Editing a nanobody against the UPF0235 protein E6I44_11725

A surface made of a strand edge and neighbouring helices poses a mixed chemical problem. Exposed backbone needs hydrogen-bond partners, nonpolar side chains need cover from water, and charged groups are costly to bury without compensation. The UPF0235 protein E6I44_11725, from a Chloroflexota bacterium, offered such a surface to a nanobody. All structures and effects on binding described here were computed, not measured.

Target sequence: MLALRRDGERVTFTIRVTSRAAANSVGGERDGALLVRVSAPPVEGKANRAVIVLLAEALGLPKSAVRVERGTTARTKRVSVPRDAEAALQRLTK

Starting nanobody: QVQLVESGGGLVQAGGSLRLSCAASGRTDSIHNMGWFRQAPGKEREFVAAILWIVGRTYYADSVKGRFTISRDNAKNTVYLQMNSLKPEDTAVYYCAASKNVPMGFRASDYDYWGQGTQVTVSS

Backbone model:
């Protein structure tokens, strides 16, 4: 089950990032975190940009609506999106 | 664990239309992306169209933009491919595909489940 925190107009959740993957993708859940795979190396900035683009695409959001809040250099990151994307977010964890 | 069944293929004259359907059954709550690929004899399987299941965003190969429309019926776990202004070059076996993930790039290797295919033949 995805661990969510609802903060006003946004929801915050945890992602687990696998870097240097064969391709970028998102889907599934492990230990309360959404699973994200990126081909980018685990260098700050590159992995975060790939995560933002991927989640924006998967959730039907503009890139500016997806924020990496904490863990910018870590494999486990805190991310926020607008609250009305919560249902789509929960579906991705299936 | 997911079964995909295509229907709606057939023979049609150039300029005509066909509508393909793909019904998903089994553990469909894990599917986030459904799409269509096609394979002509002697060629690689190529991407045609995809729809993100949850948000409904659609994607098309350049060769079919403006002529083909992918859509979905969530209640029936079914995607459709409306193919208009068909050309002989559209002749192929059309495959429905589904993925547990939302990939970038829509490559055949990104899809986990495949249908058996339905033949579309466009005559001159």
């Amino acid at each position: 089950m995805l661990a969510l925190r609802r903060d006003g107009e946004r929801v915050t959740f945890t992602i687990r990032v696998t870097s240097r993957a064969a391709a970028n993708s998102v889907g599934g859940e492990r230990d309360g975190a959404l699973l994200v795979r990126v081909s980018a190396p685990p260098v700050e900035g590159k992995a975060n940009r790939a995560v933002i683009v991927l989640l924006a695409e998967a959730l039907g959001l503009p890139k500016s609506a997806v924020r990496v809040e904490r863990g910018t250099t870590a494999r486990t990151k805190r991310v926020s999106v607008p609250r009305d994307a919560e249902a789509a977010l929960q579906r991705l964890t299936k | 664990q997911v079964q995909l069944v295509e229907s709606g293929g057939g023979l049609v004259q150039a300029g005509g239309s066909l509508r393909l359907s793909c019904a998903a059954s089994g553990r469909t709550d894990s599917i986030h992306n459904m799409g269509w690929f096609r394979q002509a004899p002697g060629k690689e399987r190529e991407f045609v169209a995809a729809i993100l299941w949850i948000v409904g965003r659609t994607y098309y190969a350049d060769s079919v933009k403006g002529r083909f429309t992918i859509s979905r019926d969530n209640a029936k776990n079914t995607v459709y491919l409306q193919m208009n202004s068909l050309k002989p070059e559209d002749t192929a076996v059309y495959y429905c595909a589904a993925s547990k993930n939302v990939p970038m790039g829509f490559r055949a290797s990104d899809y986990d489940y495949w249908g058996q295919g339905t033949q579309v033949t466009v005559s001159s």

Residues are numbered sequentially along each chain, without an antibody numbering scheme. Every edit was made in the binder, and each mutant was compared with the parent sequence, meaning the best design up to that point.

According to the prediction, R57K/V102Q/D110E made the binder far worse at holding the target. In the parent, binder R57 formed a salt bridge with target E57, while binder V102 hydrogen-bonded backbone to backbone with target V26 and rested against target A58. Binder D110 only grazed target A23. The mutant could not be placed reliably. A polar glutamine may have suited the nonpolar surroundings of position 102 poorly, but the edits were not separated.

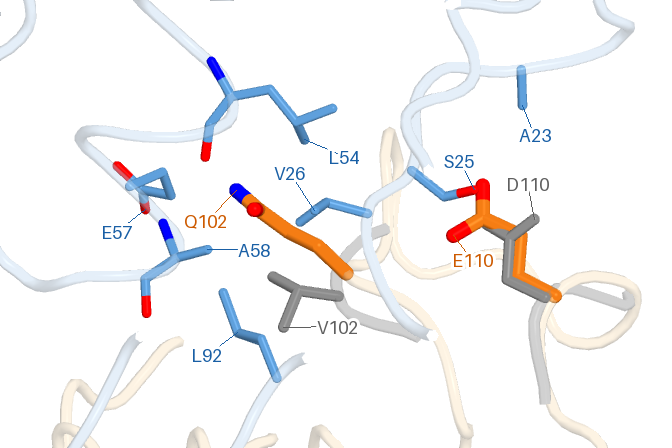
V102Q/D110E laid onto the parent's pose near target A23, V26 and A58, with old side chains gray, new ones orange and target residues blue. Here and below, any dashes link polar atoms that lie close in one sampled model; the description keeps to bonds found in a majority of the models.

The model's output for H32N was essentially unaltered binding. In CDR1, the histidine had hydrogen-bonded to the backbone of target R91 and L92. The asparagine kept only contact with L92, but the backbones of binder T28 and I31 gained hydrogen bonds to R91, plausibly offsetting the losses. The parent stayed.

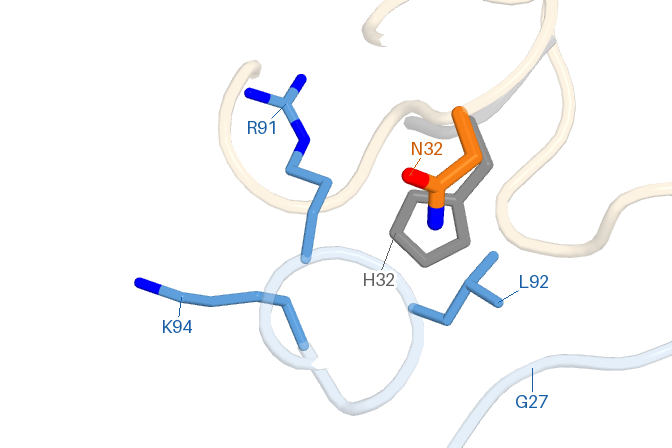
H32N beside target R91 and L92.

As a result of D29Q/Y59I, predicted affinity decreased. Binder D29 had made a backbone hydrogen bond to target R91, and binder Y59 had both touched and hydrogen-bonded to target E57. Isoleucine has no hydroxyl to offer a carboxylate, a possible explanation, although the mutant's position on the target was too uncertain to inspect.

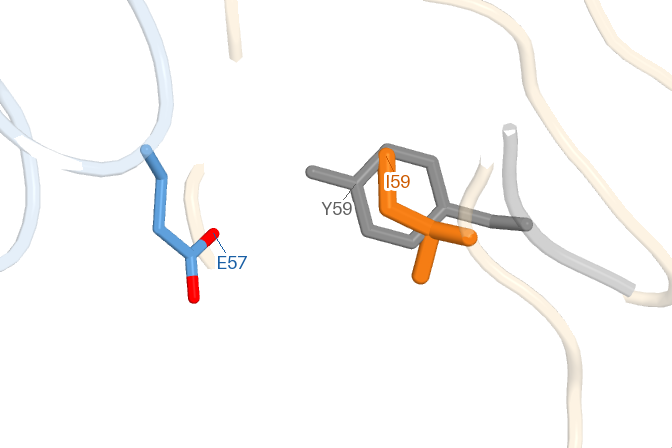
Y59I beside target E57.

As for V55I/P103V/D110F, the binder ended up binding better in the model, and this became the parent sequence. In CDR2, I55 kept the valine's contact with target L59 but not G60. In CDR3, V103 settled against target S25 and F110 against target A23, where their predecessors had hardly reached. Added nonpolar contact probably helped, though no single edit could be credited.

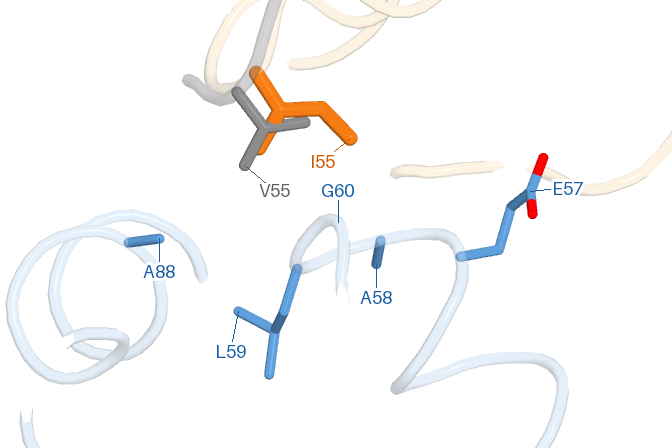
V55I near target L59 and G60.

The binder bearing V102I underperformed the parent in the prediction. Isoleucine preserved the backbone bond to target V26 and the contact with A58, but traded close contact with V26 for L92. Since only a methylene group had been added, this position appeared to have little spare room.

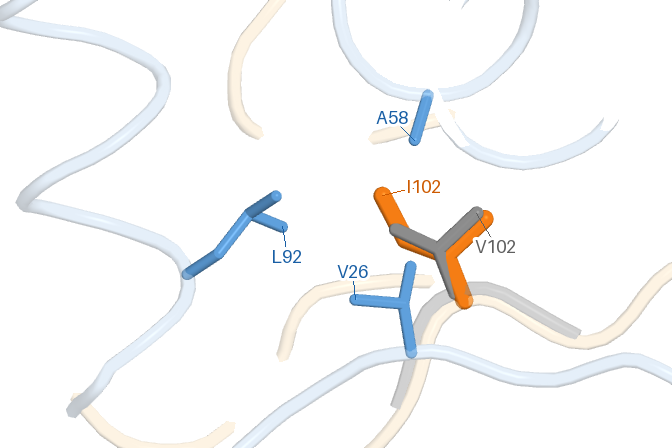
V102I among target V26, A58 and L92.

The binder with H32N/W53L was predicted to match the parent, which was retained. Binder N32 lost the histidine's hydrogen bond to the backbone of target R91. Binder L53 merely brushed R91, and the tryptophan had made no lasting contact, so little seemed at stake there.

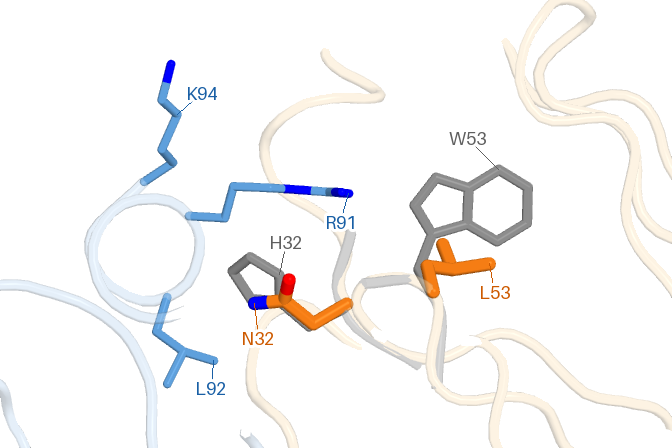
H32N/W53L near target R91 and L92.

According to the prediction, H32N/N101R/S109R made the binder better at holding the target, and all three edits were carried forward. Binder N101 had lain against target V26. The longer arginine spread across S25 to G27 and hydrogen-bonded to the backbone of target S25, G27 and L35, despite the nearby positive charge of target R37. Binder N32 bonded to the backbone of target R91, binder T28 and I31 gained bonds to that residue, and binder R109 only skimmed target A22. Arginine suits exposed carbonyls, but its share of the gain was not isolated.

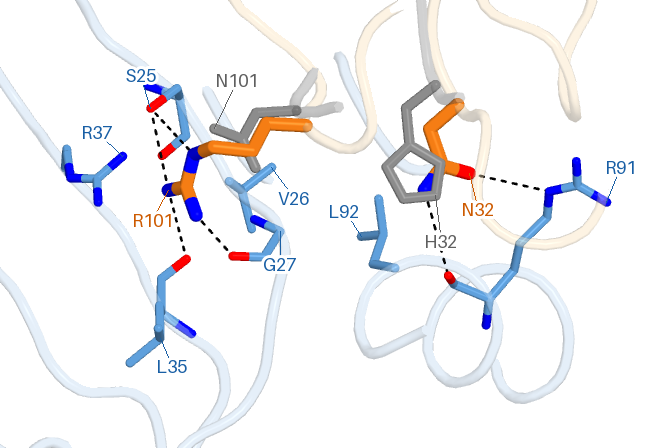
N101R and H32N with target S25, G27, L35, R37 and R91.

For I54A/R57K, the model indicated improved binding, giving a new parent. Binder A54 still touched target A88 but no longer R91. Binder K57 kept the salt bridge to target E57 while losing a hydrogen bond to its backbone. The contacts did not explain the gain, though lysine was evidently acceptable here.

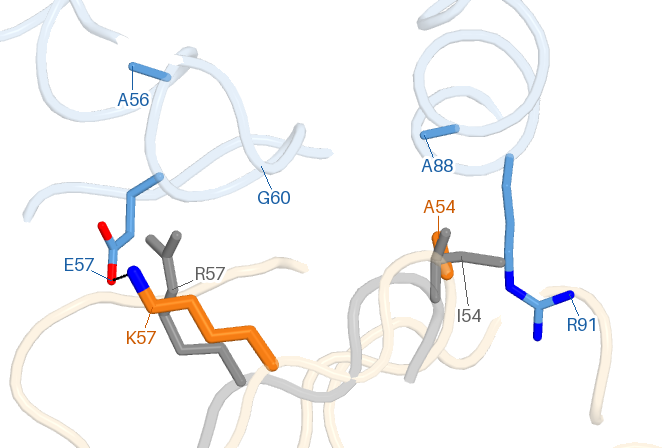
I54A/R57K near target E57, A88 and R91.

After R101L, predicted affinity held, and arginine stayed. Leucine gave up the side-chain hydrogen bonding and touched only target G27, while binder S30 and V102 gained contact with target K94 and V26, respectively. Removing a positive charge beside target R37 may also have compensated. The arginine's elaborate network was therefore dispensable.

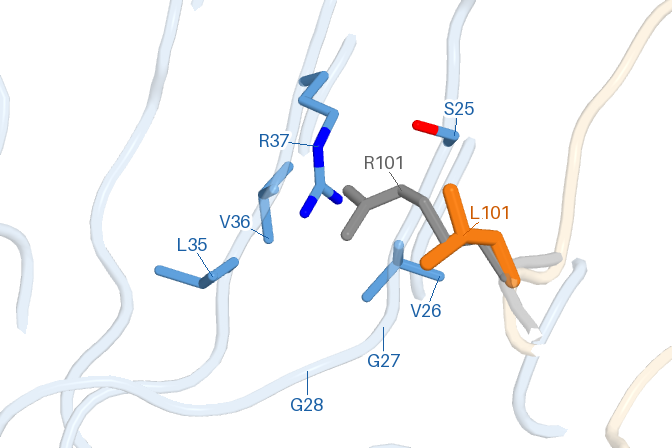
R101L near target S25, G27, L35 and R37.

As for R101Q/V102M, the modelled binder ended up binding far worse. Binder Q101 hydrogen-bonded to target S25 and R37, and binder M102 kept its backbone bond while reaching target L54. Farther away, binder N32 lost its hold on target R91, and binder A54 left target A88. Given the V102I result, a bulky methionine displacing the binder was the likelier cause, although glutamine could have contributed.

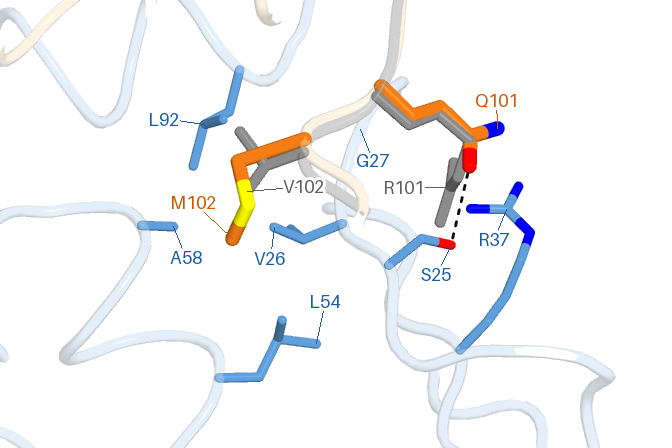
R101Q/V102M with target V26, R37, L54 and A58.

The binder bearing D29V/I55V/Y59K fell short of the parent in the prediction. Position 29 remained marginal, and binder V55 touched target L59 and G60. Binder K59 made no stable contact, forfeiting the tyrosine's interaction with target E57 despite its complementary charge. Binder N32 also lost its bond to target R91. Losing tyrosine was again a plausible cause, again entangled with other edits.

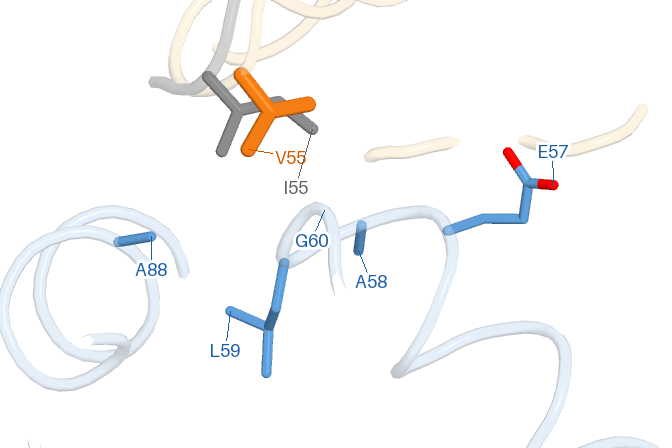
I55V near target L59 and G60.

The binder with G105D was predicted to outbind the parent and replaced it. Glycine had made no lasting contact, whereas aspartate lay against target A23. Binder V102 gained contact with target L92, and binder M104 lost some with target N24. No new salt bridge appeared, so the benefit may have come from added contact or a less flexible CDR3.

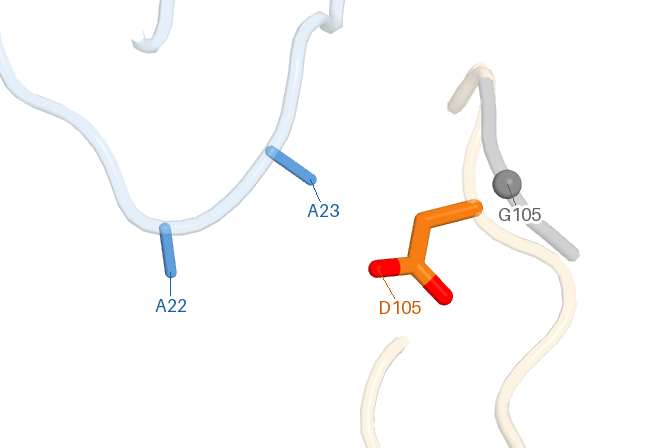
G105D beside target A22 and A23.

According to the prediction, L52I/A108P left the binder no better or worse at holding the target, and neither edit was kept. Both leucine and isoleucine at binder position 52 only grazed target E57 and A58, and position 108 stayed out of steady contact.

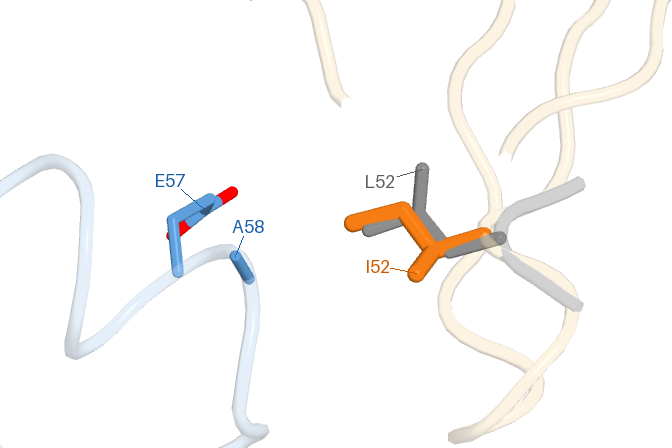
L52I near target E57 and A58.

The model's output for D29S/N32D was impaired binding. Binder S29 was as peripheral as the aspartate before it. Binder D32 still touched target L92, but the hydrogen bond to the backbone of target R91 vanished, as did binder T28's bond to that residue. Unlike asparagine, a charged aspartate cannot donate to a backbone carbonyl, which made N32D the likelier culprit.

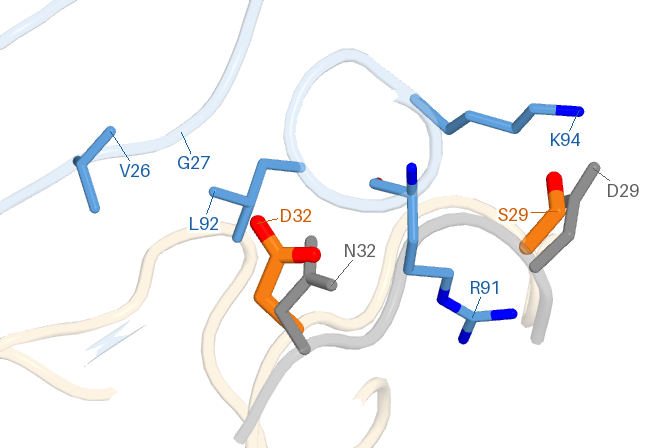
D29S/N32D near target R91, L92 and K94.

With L52I/W53L/S99A, predicted affinity held, and the parent remained. Binder W53 had by now come to rest against target R91. Leucine weakened that contact, and binder T28 lost its bond there, without evident cost. Binder positions 52 and 99 had little or no contact either way.

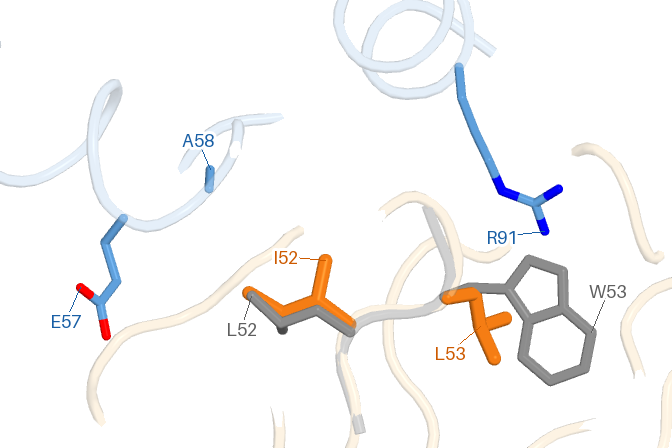
L52I/W53L near target E57, A58 and R91.

As for A108P alone, the binder ended up binding about as well as before in the model, and the edit was dropped. Neither residue engaged the target, and any stiffening of CDR3 by proline brought no visible benefit.

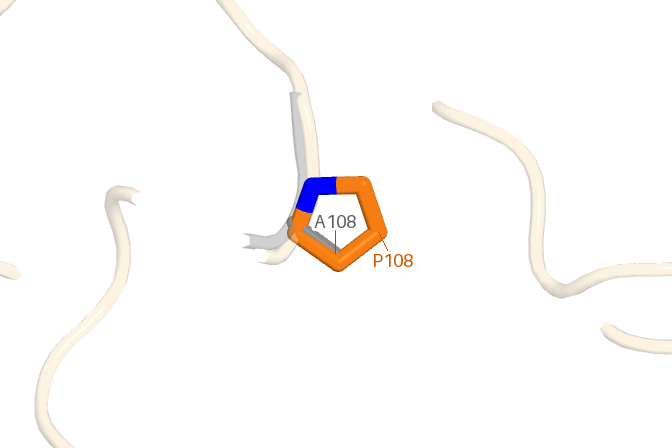
A108P, with no target residue close enough to be drawn.

The best design overall was the parent established by G105D. It carried H32N/I54A/V55I/R57K/N101R/P103V/G105D/S109R/D110F and was predicted to bind far better than the starting nanobody, with a confidently modelled interface.

Final nanobody: QVQLVESGGGLVQAGGSLRLSCAASGRTDSINNMGWFRQAPGKEREFVAAILWAIGKTYYADSVKGRFTISRDNAKNTVYLQMNSLKPEDTAVYYCAASKRVVMDFRARFYDYWGQGTQVTVSS

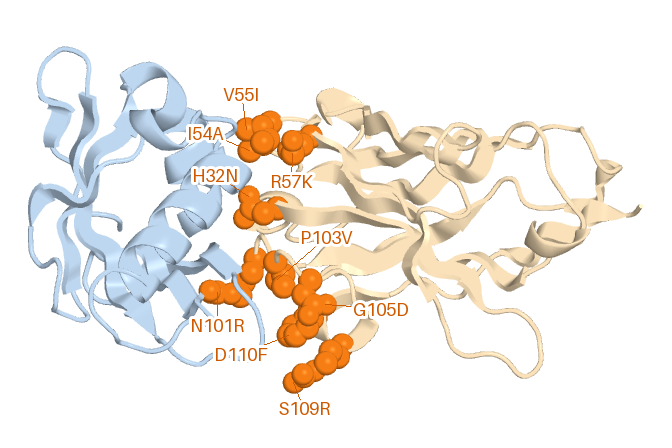
The final complex, with the target pale blue, the binder pale orange and side chains that differ from the start as orange spheres.

The predictions favored a binder whose CDR3 paired backbone to backbone with target N24 and V26, through binder M104 and V102. Position 102 did best as a compact valine against target A58 and L92, and every larger replacement came with weaker predicted binding. Position 101 accepted either arginine or leucine. Aspartate at 105 helped beside target A23, and nonpolar V103 and F110 belonged to a favorable combination covering that region.

On the helices, the predictions favored a positive residue at binder position 57 and tyrosine at 59 facing target E57, with small or aliphatic residues at 54 and 55 against target A88 and L59. Near target R91, position 32 did best with a hydrogen-bond donor, asparagine or histidine. The changes to avoid were extra bulk at 102 and, less certainly, an acid at 32 or loss of Y59. Those last two always came with a replacement of binder D29, so keeping that aspartate was also the cautious choice.